# Fitting a minibinder to a KTSC domain

How can a small protein grip a surface that mixes oily side chains with hydroxyls and positive charges? Nonpolar groups benefit from burial, but polar groups need new partners to replace the water they lose. That is the problem posed by this site on a KTSC domain-containing protein from Polyangium.

Target sequence: MQNRRSSIGDQGLPTDWVRPCETEAAEDFPPRVSVTSTSLRSVGYNPEAHELDLEFKDGRLYRYSGVPPEVHDELLHAPSLGRYFLANVRGQYPCERLC

Starting binder, 82 residues: GSEEDDEEYFKLAIELTKMYKEGKVSFKKDDDPDSLALPDLVEDFYDLIKKDASYGELKAFFNKFKEPMKKFIKLVKKELNQ

Modelled complex:
Amino acid sequence: MQNRRSSIGDQGLPTDWVRPCETEAAEDFPPRVSVTSTSLRSVGYNPEAHELDLEFKDGRLYRYSGVPPEVHDELLHAPSLGRYFLANVRGQYPCERLC
Amino acid sequence: GSEEDDEEYFKLAIELTKMYKEGKVSFKKDDDPDSLALPDLVEDFYDLIKKDASYGELKAFFNKFKEPMKKFIKLVKKELNQ
């Protein structure tokens, strides 16, 4: 929960600052797939752990716990992934920021 | 009561959405991922505005996403006061 200084002005902002967080329990961690969205960059889902990983366009990665596979499937097929997230994922599952 | 407050937020959401799409206002994302998904929501609301959606359709959209739309308004106002 550390507040990072996201508006860092002294170093050039890399255009592809995309670094997946490496976790210790990554053996069943499926790769994230790229999505078309104004807000989201990629989506990953671990069906054994019911963990939904959302990478946002600014590079932040959040893990939502207890997410049923039906919600993951509906998110991927939604006409607007960010709108689906705000309506159906946000506030309904505990989350932590991975990076 | 709260319906009158919601009407003012609704009108402001329309104005700020237009200004956001025109590049006249912006917002900074905060620690909550809610703010990270706002661009998709605001884009969708703008699409309704451009389609000449009825007042009732725009209001239904706003009411369905009221909390994130209020957050959008709050974040834009914070940026304007900086």

All structures and binding effects here are predicted by computation rather than measured. Every mutation is in the binder, and each mutant is built from and compared with the baseline, the best design so far. Mutations are carried forward only when a mutant becomes the baseline.

## The second helix and its approach

Is the combination D31L, L38F and D40E an upgrade? The backbone of loop residue D31 hydrogen-bonds to target Y62. In the second helix, L38 grazes target S39, while D40 hydrogen-bonds to target S37, T38, S39 and G82.

No, it is predicted to be a large downgrade, with no reliable binding pose. Glutamate's extra carbon may push the acid group beyond D40's partners, though the other mutations could also be responsible.

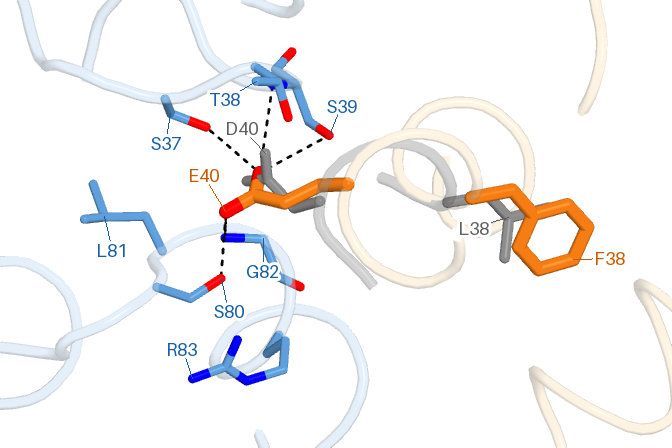
D40E and L38F near target S37, T38, S39 and G82, with old side chains gray, new ones orange and target residues blue. Dashes in these pictures mark polar contacts in a single prediction; a bond that most other predictions lack is treated as absent in the text.

Do D34W, L36V and D44Y make a better, worse or equivalent binder? All lie in the second helix. D34 forms a salt bridge with target R90 and touches L86. L36 rests against target F56, R60 and Y62, its backbone bonding to S39. D44 pairs with target R83 and hydrogen-bonds to S80.

The prediction is a worse binder, whose placement is uncertain. Removing acids that face arginines and shortening a packed leucine could each contribute.

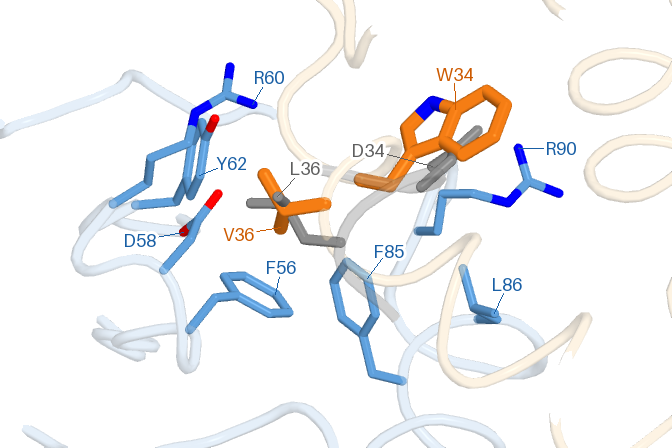
L36V and D34W beside target F56, R60, Y62, L86 and R90.

How does D44E alone compare with the baseline? The original aspartate engages both the hydroxyl-bearing S80 and the positive R83 of the target.

It probably underperforms, and no dependable pose emerges. Since the charge is unchanged, the likely issue is reach: a longer, more flexible acid may not meet both partners at once.

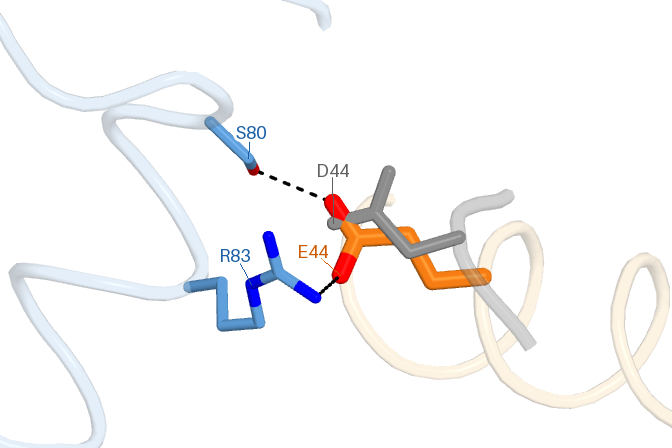
D44E with target S80 and R83.

Does the mutant with P39K and L41I lose affinity? In the second helix, P39 sits against target T38, and L41 against target R83 and L86.

Yes, the predicted loss is large, and the binding arrangement is unresolved. Lysine gives up proline's rigidity and adds positive charge toward an arginine-rich site, while isoleucine branches closer to the backbone than leucine. Either might spoil the fit.

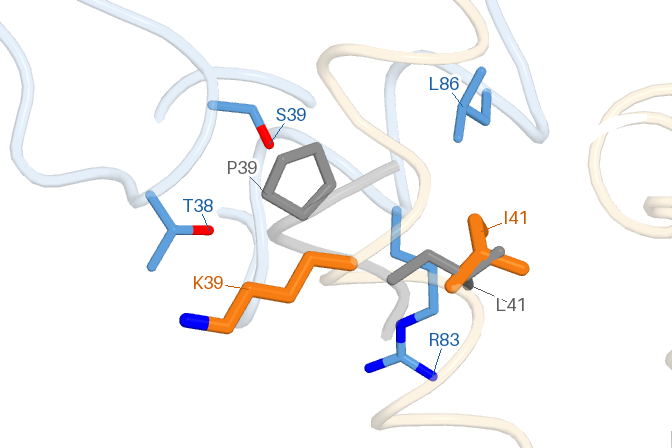
L41I and P39K near target T38, S39, R83 and L86.

Are L36Q, A37E and L38M together an upgrade? L36 covers target F56, R60 and Y62, and A37 nestles against target G82, F85 and L86. Both bond through their backbones to target S39, which L38 only brushes.

No, this is a predicted downgrade without a trustworthy pose. Polar groups at 36 and 37 plausibly suit these largely nonpolar surroundings poorly, and glutamate needs much more room than alanine.

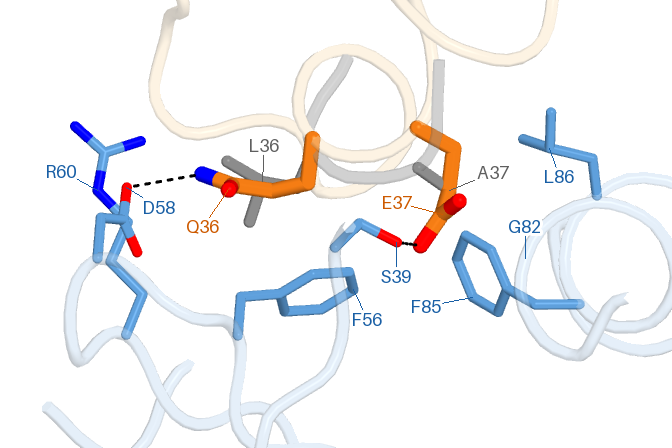
A37E and L36Q among target S39, F56, R60, G82, F85 and L86.

## The loop facing target R60

Does K29P give a better, worse or equivalent binder? K29 lies in the loop before the second helix and makes only glancing contact with target R60.

It gives a better binder in the prediction and becomes the baseline. P29 lightly touches target D58 and R60, and F65, in the binder's third helix, gains contact with target L86. Removing a positive charge near an arginine may help, as may stiffening the loop, but these light contacts do not settle the cause.

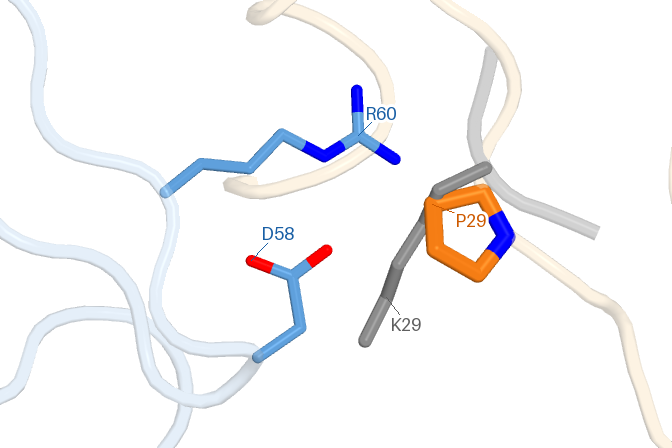
K29P beside target D58 and R60.

How does D30L fare against this baseline? Loop residue D30 hydrogen-bonds to target R60 through its backbone.

It is expected to underperform. L30 has no lasting contact, and binder D31 now forms salt bridges with target R60 and R97. Binder D34 loses contact with target L86, and A37 with target G82. The aspartate may help position the loop, so that replacing it disturbs the adjoining helix.

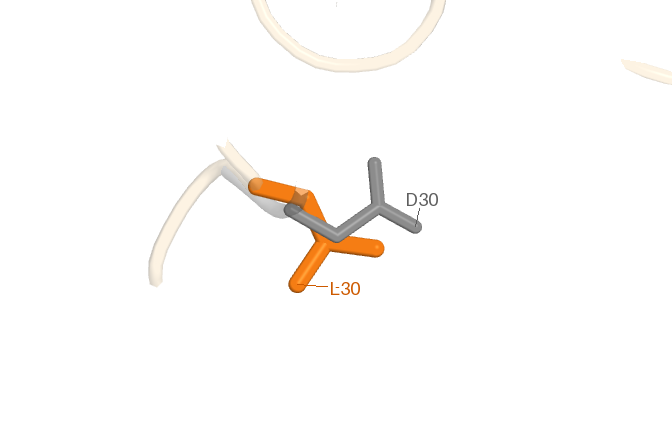
D30L, with no target residue near enough to be drawn.

## The aromatic patch and the helical face

Do P33A and L36Y cost affinity? Early in the second helix, P33 lies against target Y62, while L36 contacts target F56 and R60 and bonds through its backbone to S39.

Yes, predicted affinity falls sharply, and no convincing pose remains. Alanine offers less surface than proline's ring, and tyrosine may be too bulky for leucine's place. Their effects cannot be separated here.

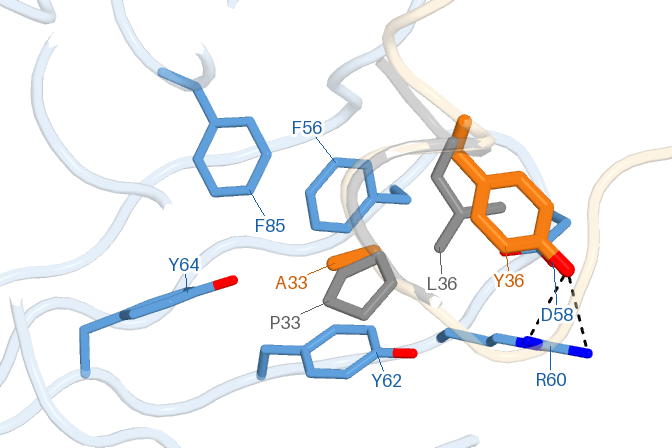
L36Y and P33A near target F56, R60, Y62 and F85.

Is the set P29H, D40L and P68F an upgrade? P29 skims target D58 and R60, D40 hydrogen-bonds to target S37, T38, S39 and G82, and third-helix P68 touches target L86.

No, it is modelled as a severe downgrade with no secure placement. Leucine's side chain cannot accept hydrogen bonds, which makes D40L a strong suspect, although the new rings may also interfere.

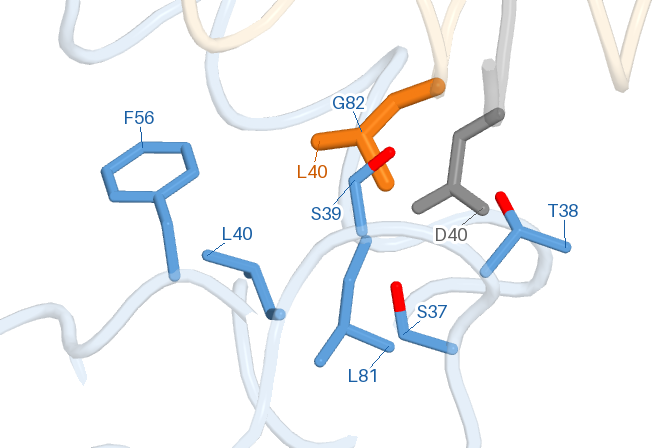
Binder mutation D40L near target S37, T38, S39 and G82.

Is the L38Y mutant a better, worse or equivalent binder? L38, in the second helix, has only slight contact with target S39.

It is computed to be a worse binder. Y38 reaches target L86, but binder F65 and P68 both lose their hold on that residue. The tyrosine seems to displace the third helix's packing, so its new contact comes at a price.

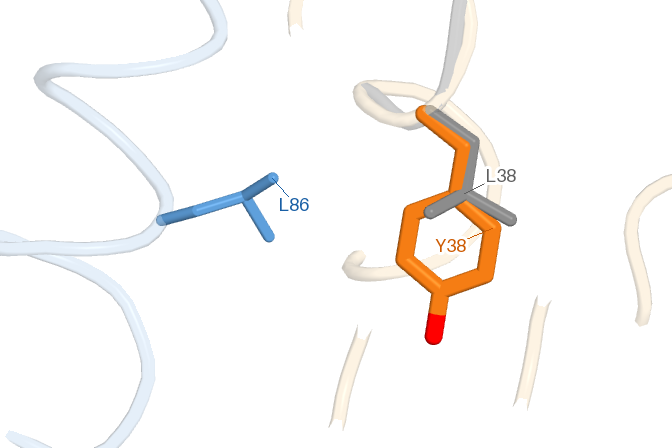
L38Y beside target L86.

How do D32S and D34E compare with the baseline? D32, at the end of the loop, has no persistent target contact. D34 touches target L86 and forms a salt bridge with R90.

The pair probably outperforms it and becomes the new baseline. S32 brushes target R60 and Y62. E34 still lies against target L86 and R90, though without the salt bridge, and binder P33 gains contact with target F85. Better seating on the aromatic patch may explain the gain, but neither mutation can take sole credit.

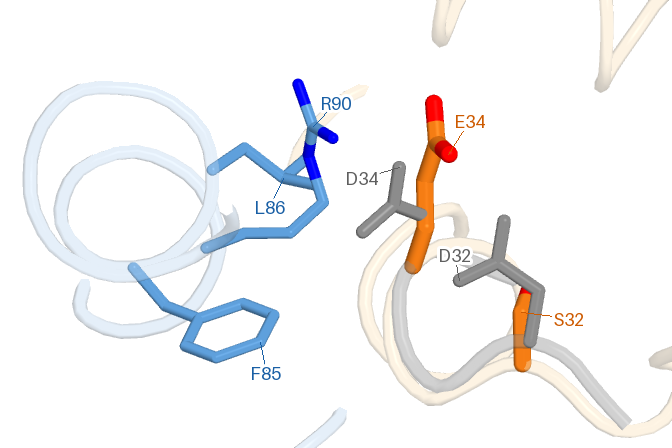
D34E and D32S near target F85, L86 and R90.

Does L36I reduce affinity? L36 fits against target F56, D58 and R60, with a backbone hydrogen bond to S39.

Yes, by a wide predicted margin, and the pose becomes unreliable. Isoleucine matches leucine in size and is similarly oily, so shape is the likely cause. Branching beside the backbone may hinder both packing and the bond to S39, which would also fit the earlier result with valine.

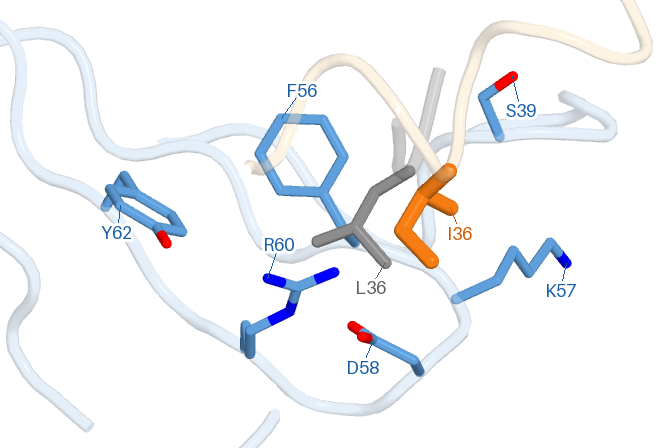
L36I among target S39, F56, D58, R60 and Y62.

## The rim, the loop and the hydroxyl-rich turn

Are P29A, E43L and K64Q an upgrade? Each original residue only grazes the target: loop residue P29 at R60, second-helix E43 at T38, and third-helix K64 at A87.

Yes, they are a predicted upgrade, and all three enter the baseline. L43 now packs against target T38, while A29 and Q64 keep their light contacts. Leucine covering threonine's methyl group is a plausible contributor, though its effect is not isolated. Proline appears dispensable at 29, where the absence of lysine may matter more.

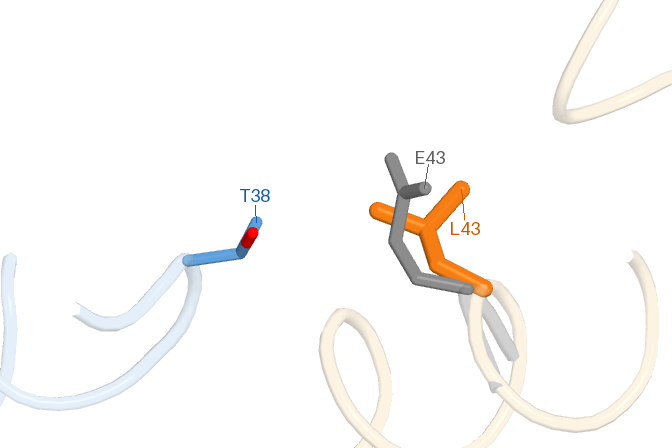
E43L beside target T38.

Do D30L and D47E yield a better, worse or equivalent binder? D30 has its backbone bond to target R60, and D47, in the second helix, makes no regular contact.

A much worse binder is predicted. L30 keeps the backbone bond this time, and E47 stays clear of the target. Binder D31 again pairs with target R60 and R97, and trades its backbone bond to Y62 for a side-chain one, while binder A37 leaves target G82. The recurring shift suggests that D30's side chain helps set the loop's position.

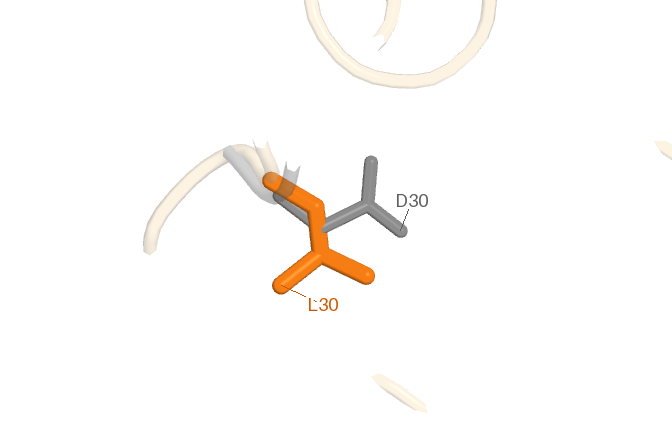
D30L, shown without target residues because none lies close enough.

How does restoring the starting residues with S32D, E34D and Q64K affect the design? S32 lightly touches target R60 and Y62, E34 lies against target L86 and R90, and Q64 skims target A87.

The mutant probably falls short of the baseline. D34 regains its salt bridge with target R90, but D32 and K64 make no sustained contact, and binder P33 loses target F56 and F85. The salt bridge apparently does not repay the lost packing.

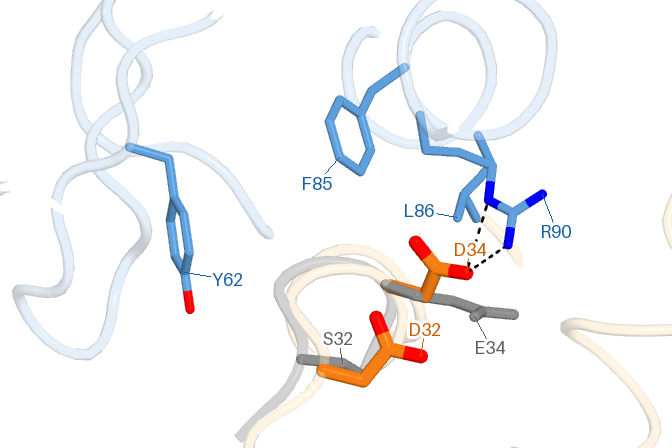
E34D and S32D near target Y62, F85, L86 and R90.

Is affinity lost with D30G, S32A and D40S? D30 bonds to target R60, S32 brushes target R60 and Y62, and D40 bonds to target S37, T38, S39 and G82.

Yes, the computed loss is large. G30 retains the backbone bond, and A32 grazes target Y62. S40 still bonds to target S39 and touches G82, but its other hydrogen bonds vanish. Binder P33, E34 and P39 lose target F85, L86 and T38, respectively. A lone hydroxyl probably cannot replace the carboxylate, though the loop mutations may share the blame.

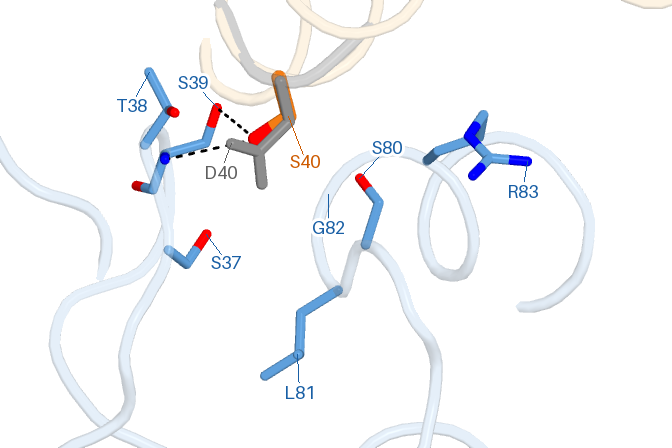
D40S near target S37, T38, S39 and G82.

Are D30L and L43K an upgrade? D30 makes its backbone bond to target R60, and L43 rests on target T38.

No, they are a major downgrade in the prediction. L30 keeps the bond, binder D31 once more pairs with target R60, and binder L36 gains contact with target Y62. K43, however, only brushes target T38. Weaker packing there may compound the cost of replacing D30.

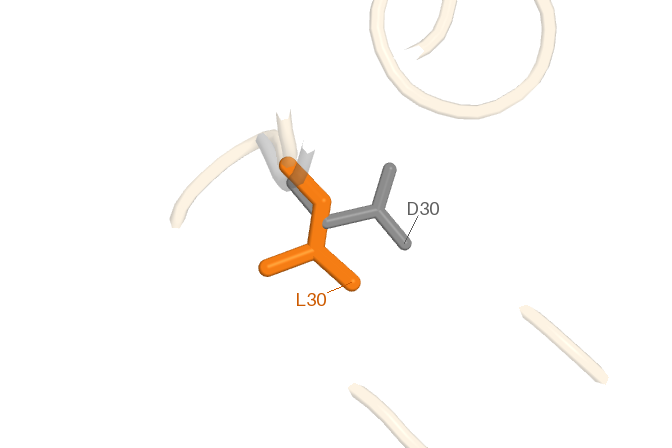
D30L, with no target residue within drawing range.

## The whole interface

The best design carries K29A, D32S, D34E, E43L and K64Q relative to the start. It is predicted to bind far better, with a confidently modelled interface.

Final sequence: GSEEDDEEYFKLAIELTKMYKEGKVSFKADDSPESLALPDLVLDFYDLIKKDASYGELKAFFNQFKEPMKKFIKLVKKELNQ

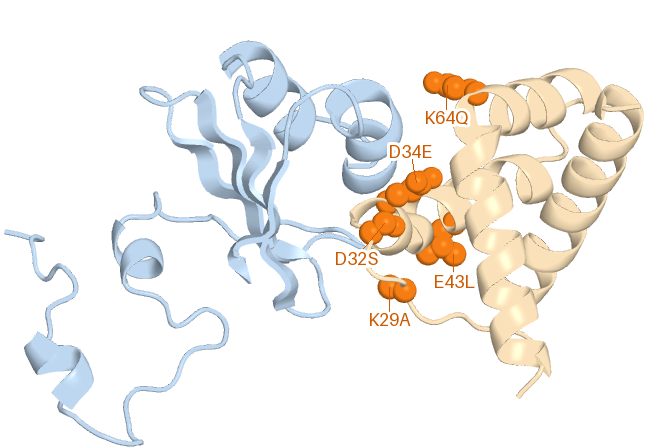
The final complex, with the target pale blue, the binder pale orange and side chains that differ from the start as orange spheres.

The predictions favor short acids at binder positions 40 and 44: D40 for the hydroxyls and backbone around target S37 to S39 and G82, and D44 for target S80 and R83. In the loop, they favor keeping D30, with the backbones of 30 and 31 bonding to target R60 and Y62.

For packing, they favor leucine at 36 against target F56 and R60, proline at 33 on the aromatic patch, and a small alanine at 37. Binder L41, F61, F65 and P68 cover the target helix bearing R83 and L86, though their individual importance is untested. At the rim, they favor a neutral residue at 29, S32 together with E34, and L43 on target T38 in company with Q64.

The changes to avoid, by these predictions, are isoleucine at 36, a longer acid at 44, leucine at 30 and tyrosine at 38, along with replacing D40, which fares badly in every combination tried. An extra contact or salt bridge appears to be a poor trade when it unseats the existing packing.